# A nanobody against a methylmalonyl-CoA mutase domain-containing protein

The starting design is a 122-residue nanobody that sits against a largely helical surface of its target, a methylmalonyl-CoA mutase domain-containing protein from a marine sediment metagenome. All structures and binding effects here are predicted by computation, and none was measured.

Target sequence, possibly one domain of the protein: MEIRNKIKVVDARVHADRALDALTKVERLVKSGESEDTHILPSIKEAMDSIREGKEILEALLIREAGKDYGVK

Starting nanobody: QVQLQESGGGLVQAGGSLRLSCAASGTILSTNPVGWYRQAPGKERELVASIISENRINYADSVKGRFTISRDNAKNTVYLQMNSLKPEDTAVYYCAVLRYSYGGPGSLIAYWGQGTQVTVSS

In silico complex, binder last:
């Protein structure tokens, strides 16, 4: 994988982490309120699961590429 | 300061088995993507097996069905079970972990062990 594409994959993974962090904060706020807003919790969990799967795909690409920084010995 | 230590390498006859271990302090191997790599003389370092999560494990085609990656979160250790070894499996084997650094975008860092030699004789 070219270095430019590797940088894009790393950046995409960072954005996925930020999205998961933000959704985790929303989830905690909804749970703490004991309000009718708890009906959105299943949708929050579905979004978090989808983003987590995408992050794992990006990580699989990155781990495959990590060895290529070490040339022929 | 992340330090990885591979062990379990050695000399083995073709058809034999070895179990490699990759140990670290803390939880870094249980909470991050981990891979086993190998590098033979005159070749590039190649990914052999990876565990991204318990549901996302991958193998190089050359080792599928013969090698198994696993981890023991209680011991913060990742294993590579190598069965039906062939002379072409001879290489230095390295473990690596990908960790998000707190330095911002582009901060994903690979930490490597020193490697353990596996030699398969015919």
């Amino acid at each position: 994988m070219e270095i430019r594409n590797k940088i894009k994959v790393v950046d995409a993974r960072v954005h996925a982490d930020r999205a998961l962090d933000a959704l985790t904060k929303v989830e905690r706020l909804v749970k703490s309120g004991e309000s009718e807003d708890t009906h959105i919790l299943p949708s929050i969990k579905e979004a978090m699961d989808s983003i987590r799967e995408g992050k794992e795909i990006l990580e699989a690409l990155l781990i495959r590429e990590a060895g290529k920084d070490y040339g022929v010995k | 300061q992340v330090q990885l230590q591979e062990s379990g390498g050695g000399l083995v006859q073709a058809g034999g088995s070895l179990r490699l271990s990759c140990a670290a302090s803390g939880t870094i191997l249980s909470t991050n993507p981990v891979g086993w790599y190998r590098q033979a003389p005159g070749k590039e370092r190649e990914l052999v097996a990876s565990i991204i999560s318990e549901n996302r494990i991958n193998y190089a085609d050359s080792v599928k069905g013969r090698f198994t990656i696993s981890r023991d979160n209680a011991k913060n250790t990742v294993y590579l079970q190598m069965n039906s070894l062939k002379p072409e499996d001879t290489a230095v084997y390295y473990c690596a972990v990908l960790r998000y650094s707190y330095g911002g975008p582009g901060s994903l860092i690979a930490y490597w062990g020193q490697g353990t030699q596996v030699t398969v004789s015919s």

Numbering is sequential along each chain, not by an antibody scheme. In the binder's CDR2, I52 lies against target E56, E59, A60 and I63, while S53 and R56 make polar contacts with the acidic side of this patch. CDR3 reaches target V10, R13, L62 and I63, and the framework covers target residues from I63 to Y70. Each round mutates the working design, meaning the best one so far.

## Round 1: S53K, R56E, P105Q

With S53K, R56E and P105Q, the modelled interaction gets much weaker. Binder S53 originally hydrogen-bonds to target E56, binder R56 forms salt bridges with target E53 and E56, and binder P105 grazes target D11. The variant cannot be placed reliably, but a glutamate facing this acidic patch plausibly brings repulsion.

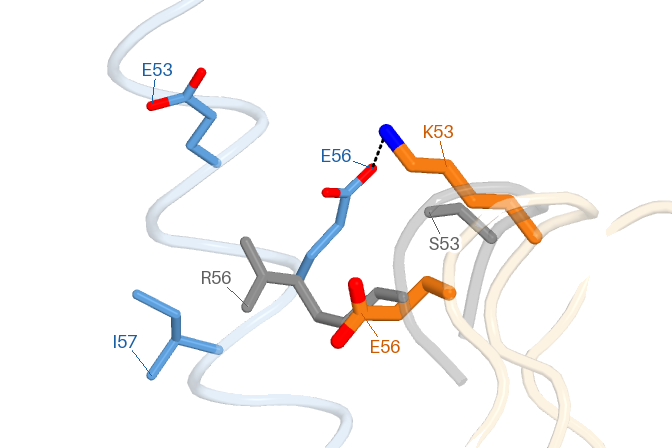
R56E and S53K beside target E53, E56 and I57, with old side chains gray, new ones orange and target residues blue. Dashes in these pictures mark polar contacts in a single prediction; the text counts only contacts that most of the models share.

## Round 2: I52M, S53Y, Y100W, S107A

Combining I52M, S53Y, Y100W and S107A sends computed binding down, and no dependable pose emerges. Longer or bulkier side chains replace binder I52 and S53 near target E56, and binder Y100 against target R13. Crowding is possible, though no single mutation can be blamed.

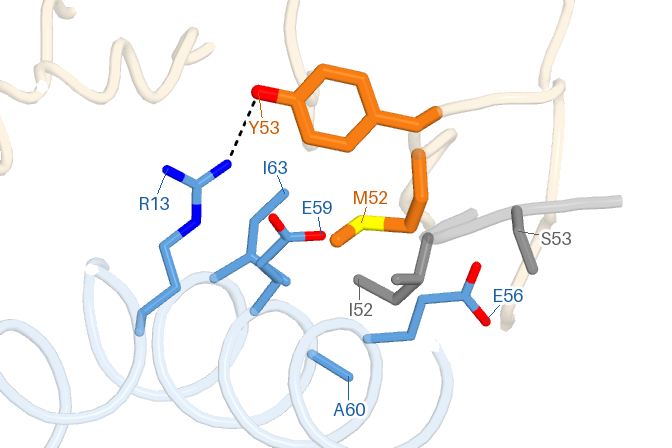
I52M and S53Y with target R13, E56, E59, A60 and I63.

## Round 3: Y100F, G106T, L108V

Y100F, G106T and L108V make the modelled interaction stronger, and all three enter the working design. Binder F100 keeps the contact with target R13 and adds target E59 and L62, perhaps because a ring without a hydroxyl settles more easily against nonpolar atoms. Binder V108 retains target V10 but gives up L62, while binder position 106 makes no consistent contact before or after. The gain belongs to the set.

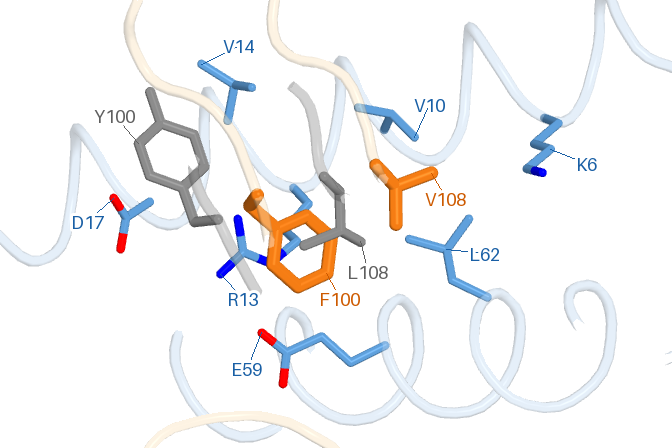
Y100F and L108V among target V10, R13, E59 and L62.

## Round 4: P33E, S53M, L98F, Y102F

After P33E, S53M, L98F and Y102F, computed binding goes down sharply. The pose is uncertain, so only the old contacts offer clues. P33E puts an acid where the binder meets target E59, S53M removes the hydroxyl that bonds to target E56, and L98F may crowd target L62 and I63.

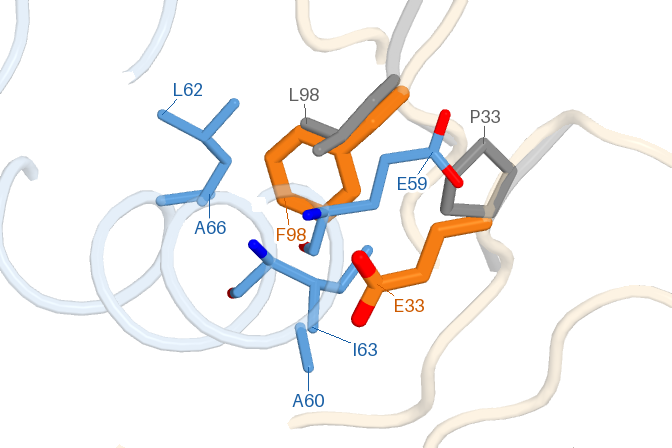
L98F and P33E, laid onto the earlier pose, near target E59, L62 and I63.

## Round 5: P33L, R56L, F100L

The mutations P33L, R56L and F100L weaken the modelled interaction. The pose shifts, taking binder position 33 from target E59 to V72, and binder L100 trades target R13 for I63. Binder L56 cannot keep the salt bridge to target E56, which also loses binder I52 and S53. A new hydrogen bond from binder Y102 to target R13 apparently does not make up for this retreat from the acidic patch.

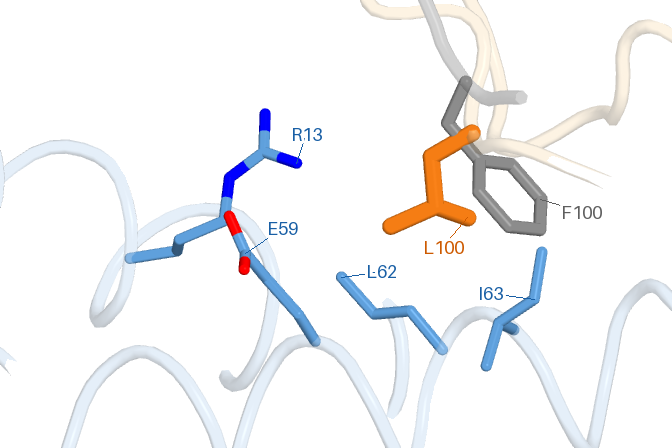
F100L with target R13, E59, L62 and I63, the old binder laid onto the new pose.

## Round 6: I52R, F100Y

Pairing I52R with the reversion F100Y lowers computed binding greatly and leaves the pose unresolved. Despite the nearby acids, arginine may be a poor substitute for binder I52 against the nonpolar target A60 and I63. Restoring the hydroxyl at binder position 100 could add to the loss.

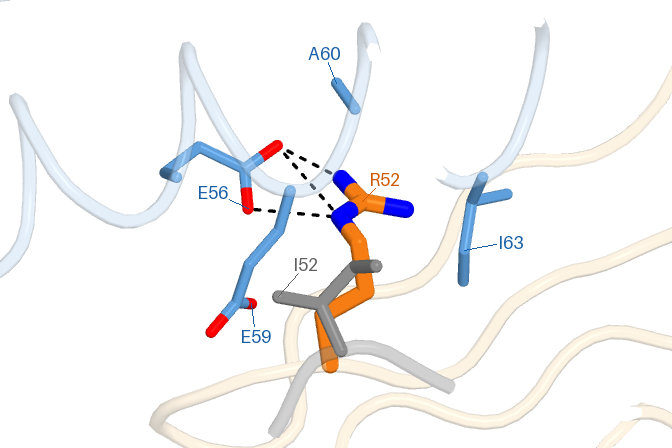
I52R facing target E56, E59, A60 and I63.

## Round 7: G35R, L98I, Y102H

G35R, L98I and Y102H give a much weaker modelled interaction, with no trustworthy pose. Binder G35 lies just within reach of target I63, where an arginine may find no room. L98I also reshapes a side chain that rests on target L62 and I63, whereas Y102H alters only a glancing contact with target D17.

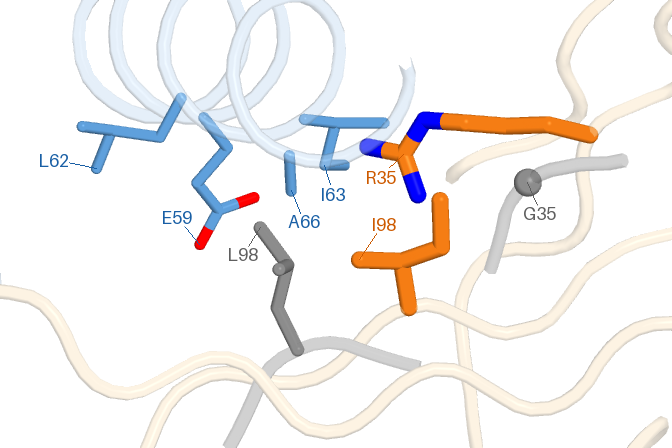
L98I and G35R near target E59, L62, I63 and A66.

## Round 8: R56S, T106R

With R56S and T106R, computed binding stays about level, and the working design is kept. Binder S56 still touches target E56 but forms no salt bridge. Binder R106 gains packing against target V14, although close to the like charge of target R18, and binder Y102 gains a hydrogen bond to target R13. These effects may cancel.

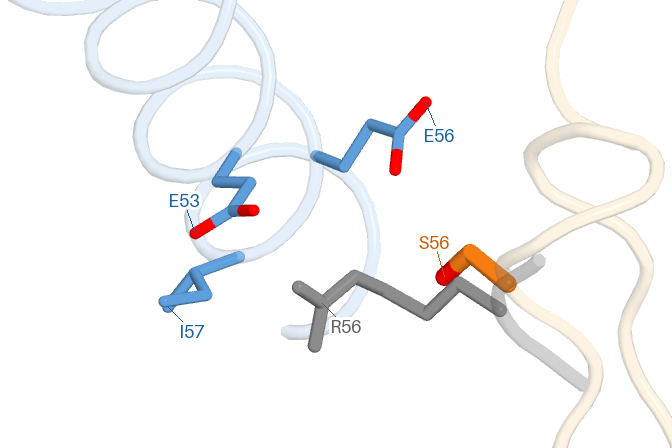
R56S beside target E53, E56 and I57.

## Round 9: I52P, S53N, A96L

Introducing I52P, S53N and A96L makes the modelled interaction far weaker. No reliable placement is found. Proline could distort CDR2 and remove the broad packing of binder I52, and leucine may be too large where binder A96 skims target I63.

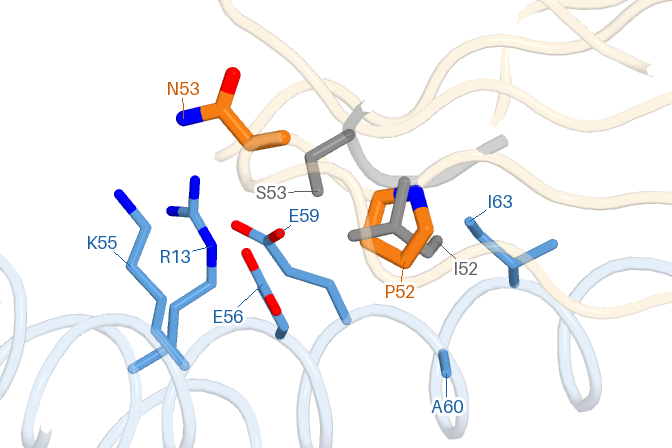
I52P and S53N with target K55, E56, E59, A60 and I63.

## Round 10: G35V, I52K, A96V, Y102D

Under G35V, I52K, A96V and Y102D, computed binding falls steeply. Binder V35 now presses on target I63, and binder K52 adds a salt bridge to target E56, while the other two new residues make no lasting contact. However, the pose shifts: binder L47 leaves target R64, binder S50 leaves target I63, and binder S53 switches from target E56 to K55 and E59. The new contacts seem to come at the expense of the overall fit.

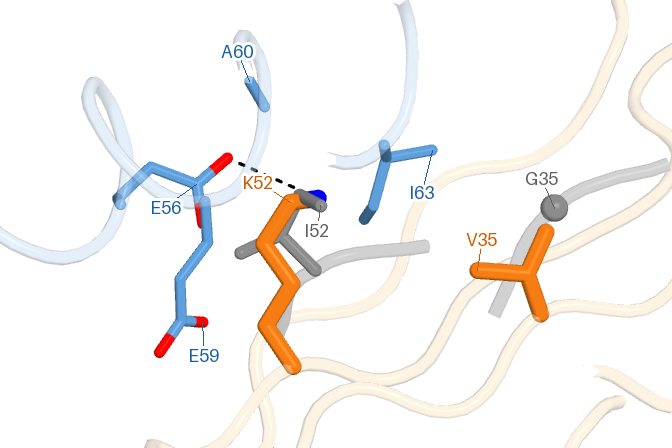
I52K and G35V against target E56, E59, A60 and I63.

## Round 11: I52V, S53N, Y102F

I52V, S53N and Y102F leave the modelled interaction weaker. Binder N53 preserves the hydrogen bond to target E56, and binder F102 gains target V14. The shorter binder V52 no longer reaches target I63, although binder P33 now does, and binder R45 loses target Y70. The lost packing may outweigh the gains.

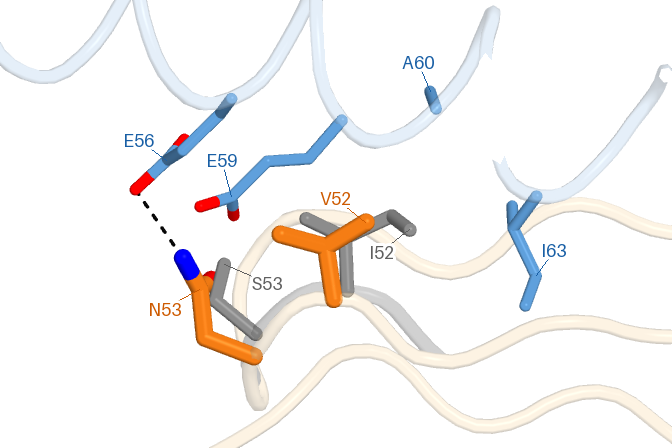
I52V and S53N next to target E56, E59, A60 and I63.

## Round 12: G35L, S50W, R56E

When G35L, S50W and R56E are combined, computed binding goes far down and the pose becomes uncertain. The first two add bulk where small binder residues face target I63. The third replaces a salt bridge to target E56 with a likely repulsion.

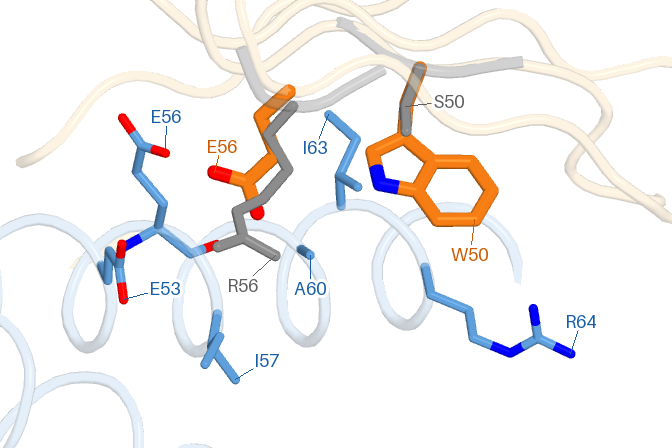
R56E and S50W, laid onto the earlier pose, with target E53, E56, I63 and R64.

## Round 13: G35S, S107R

G35S with S107R weakens the modelled interaction greatly, and no convincing pose remains. Binder G35 and S107 only brush target I63 and V10, respectively, so their contacts do not explain so large a loss. Space may be limited at either site.

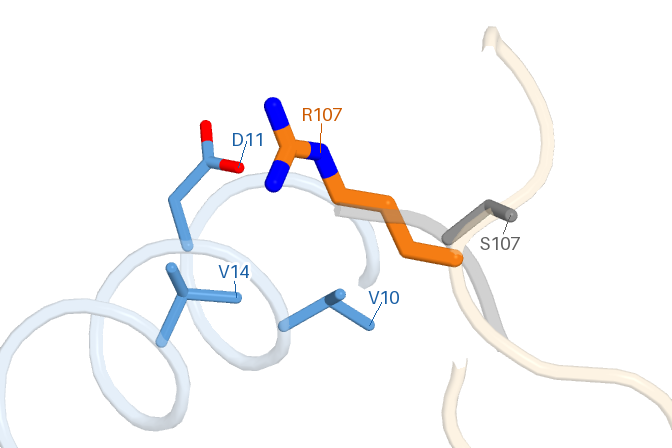
S107R near target V10, D11 and V14.

## Round 14: S53N, L98G

S53N and L98G bring a large drop in computed binding, without a settled pose. Since binder N53 can keep its hydrogen bond, as in round 11, suspicion falls more on L98G, which strips away the hydrophobic side chain covering target L62 and I63.

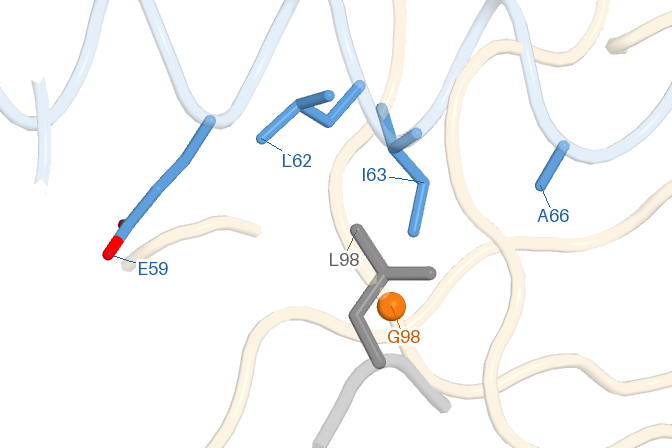
L98G, laid onto the earlier pose, beside target E59, L62, I63 and A66.

## Round 15: R56P, V108P

With R56P and V108P, the modelled interaction becomes much weaker. Binder P56 loses both packing and the salt bridge at target E56, and binder P108 scarcely reaches target V10. Binder I52 also loses target I63, suggesting that the prolines disturb loop shape as well.

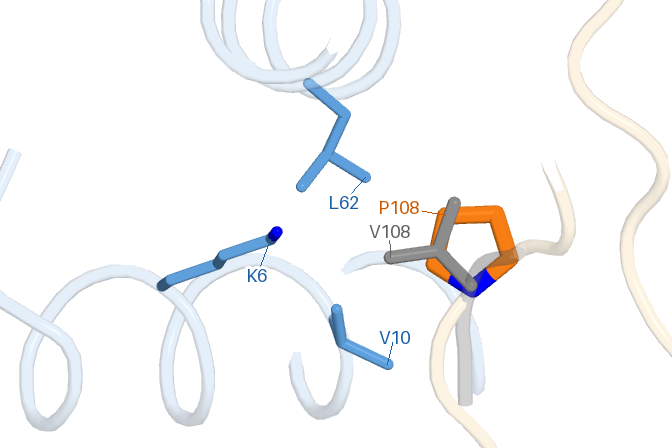
V108P with target K6, V10 and L62.

## Round 16: G35V, A96S, S107I

Following G35V, A96S and S107I, computed binding is far lower, and the binder's position is unclear. Beforehand, binder G35 and A96 lightly touch target I63, as binder S107 does target V10. The branched replacements at 35 and 107 may not fit.

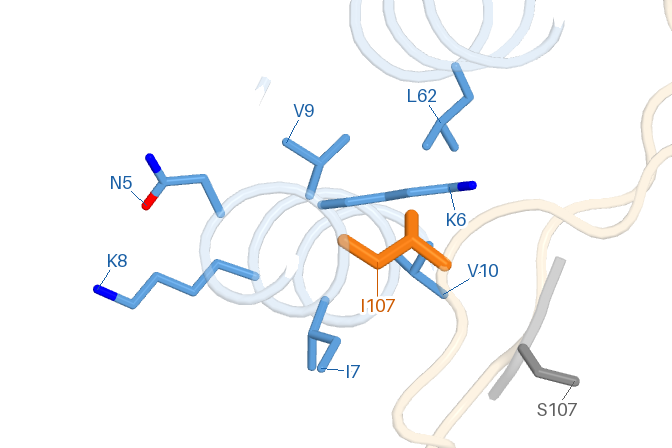
S107I, laid onto the earlier pose, near target K6, I7 and V10.

## Round 17: N55R, S107G

N55R and S107G raise computed binding, and both are carried forward. Binder N55 has no stable contact, whereas R55 forms a salt bridge with target E53, despite the nearby positive charge of target R52. Binder G107 still only grazes target V10, but its neighbor T106 now rests on target K6 and I7. The charge pair, a more flexible CDR3, or both may be responsible.

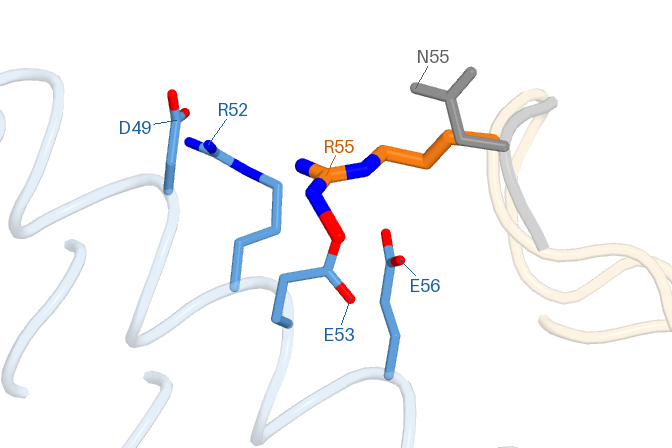
N55R among target D49, R52, E53 and E56.

## Round 18: S50W, R56K

Adding S50W and R56K makes the modelled interaction weaker. Binder W50 still meets target I63, and binder K56 keeps the salt bridge to target E56 but not E53. Binder I52 loses target I63, binder F100 loses target E59, and binder S53 exchanges its bond to target E56 for a backbone hydrogen bond to E59. The large indole may be displacing its neighbors.

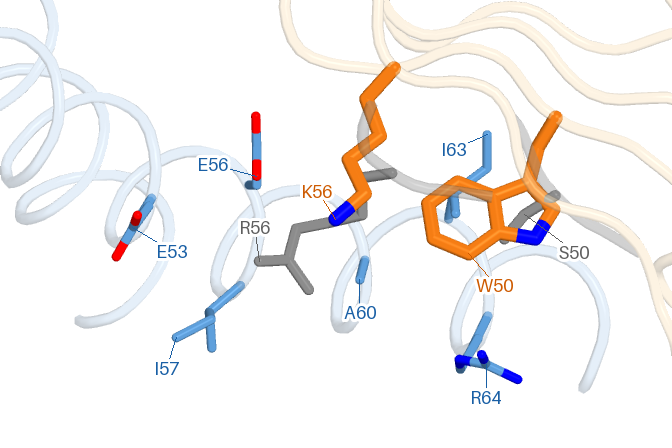
R56K and S50W with target E53, E56, I63 and R64.

## Round 19: N58E, Y102S, G104S, I109T

With N58E, Y102S, G104S and I109T, computed binding goes up, and the variant becomes the working design. Binder N58 only skims target A60, but E58 forms a salt bridge with target R64. Binder S102 gives up the tyrosine's contact with target V14, binder positions 104 and 109 remain without steady partners, and binder R56 loses its salt bridge to target E56. The new charge pair is a plausible source of the gain, though it is not tested alone.

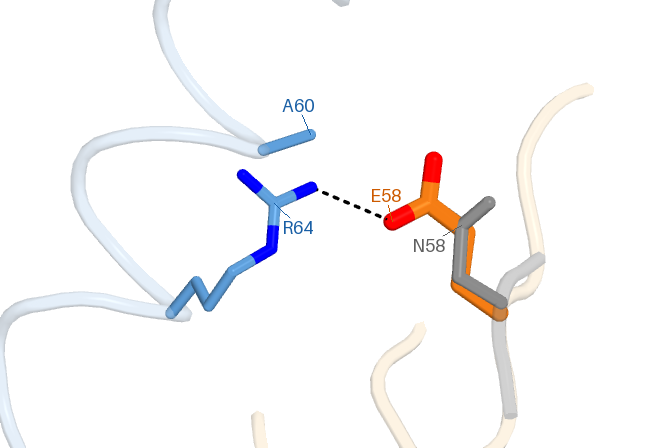
N58E beside target A60 and R64.

## The final design

The best design overall comes from round 19 and carries N55R, N58E, Y100F, Y102S, G104S, G106T, S107G, L108V and I109T. Its modelled interaction is much stronger than that of the starting design, and its interface is predicted with moderate confidence.

Final nanobody: QVQLQESGGGLVQAGGSLRLSCAASGTILSTNPVGWYRQAPGKERELVASIISERRIEYADSVKGRFTISRDNAKNTVYLQMNSLKPEDTAVYYCAVLRFSSGSPTGVTAYWGQGTQVTVSS

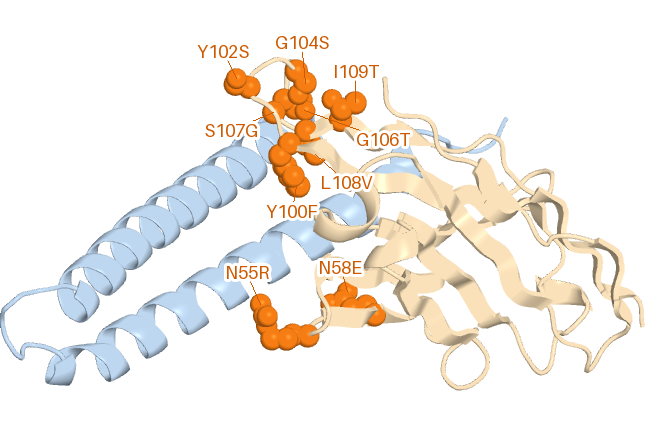
The final complex, with the target pale blue, the binder pale orange and side chains that differ from the start as orange spheres.

## What this target wants from a binder

The predictions favor closely fitted hydrophobic packing around target L62 and I63, supplied by binder I52, L98 and F100, with small residues at binder positions 35 and 50. The framework extends this surface, with binder Y37 hydrogen-bonding to the backbone of target I63 and binder W112 covering target A66, G67 and Y70. Compact binder T106 and V108, flanking a glycine, together meet target K6, I7 and V10.

Around this core, the predictions favor complementary polar groups. In the final model, target E56 takes a hydrogen bond from binder S53 and a salt bridge from binder R55, binder R56 lies along target E56 and I57, and binder E58 pairs with target R64.

Computed binding goes down in variants that replace binder G35, I52, S53 or L98, put tryptophan at position 50, place glutamate, leucine or proline at 56, or enlarge 107. These mutations all come in combinations, so they are patterns to avoid rather than individually established causes.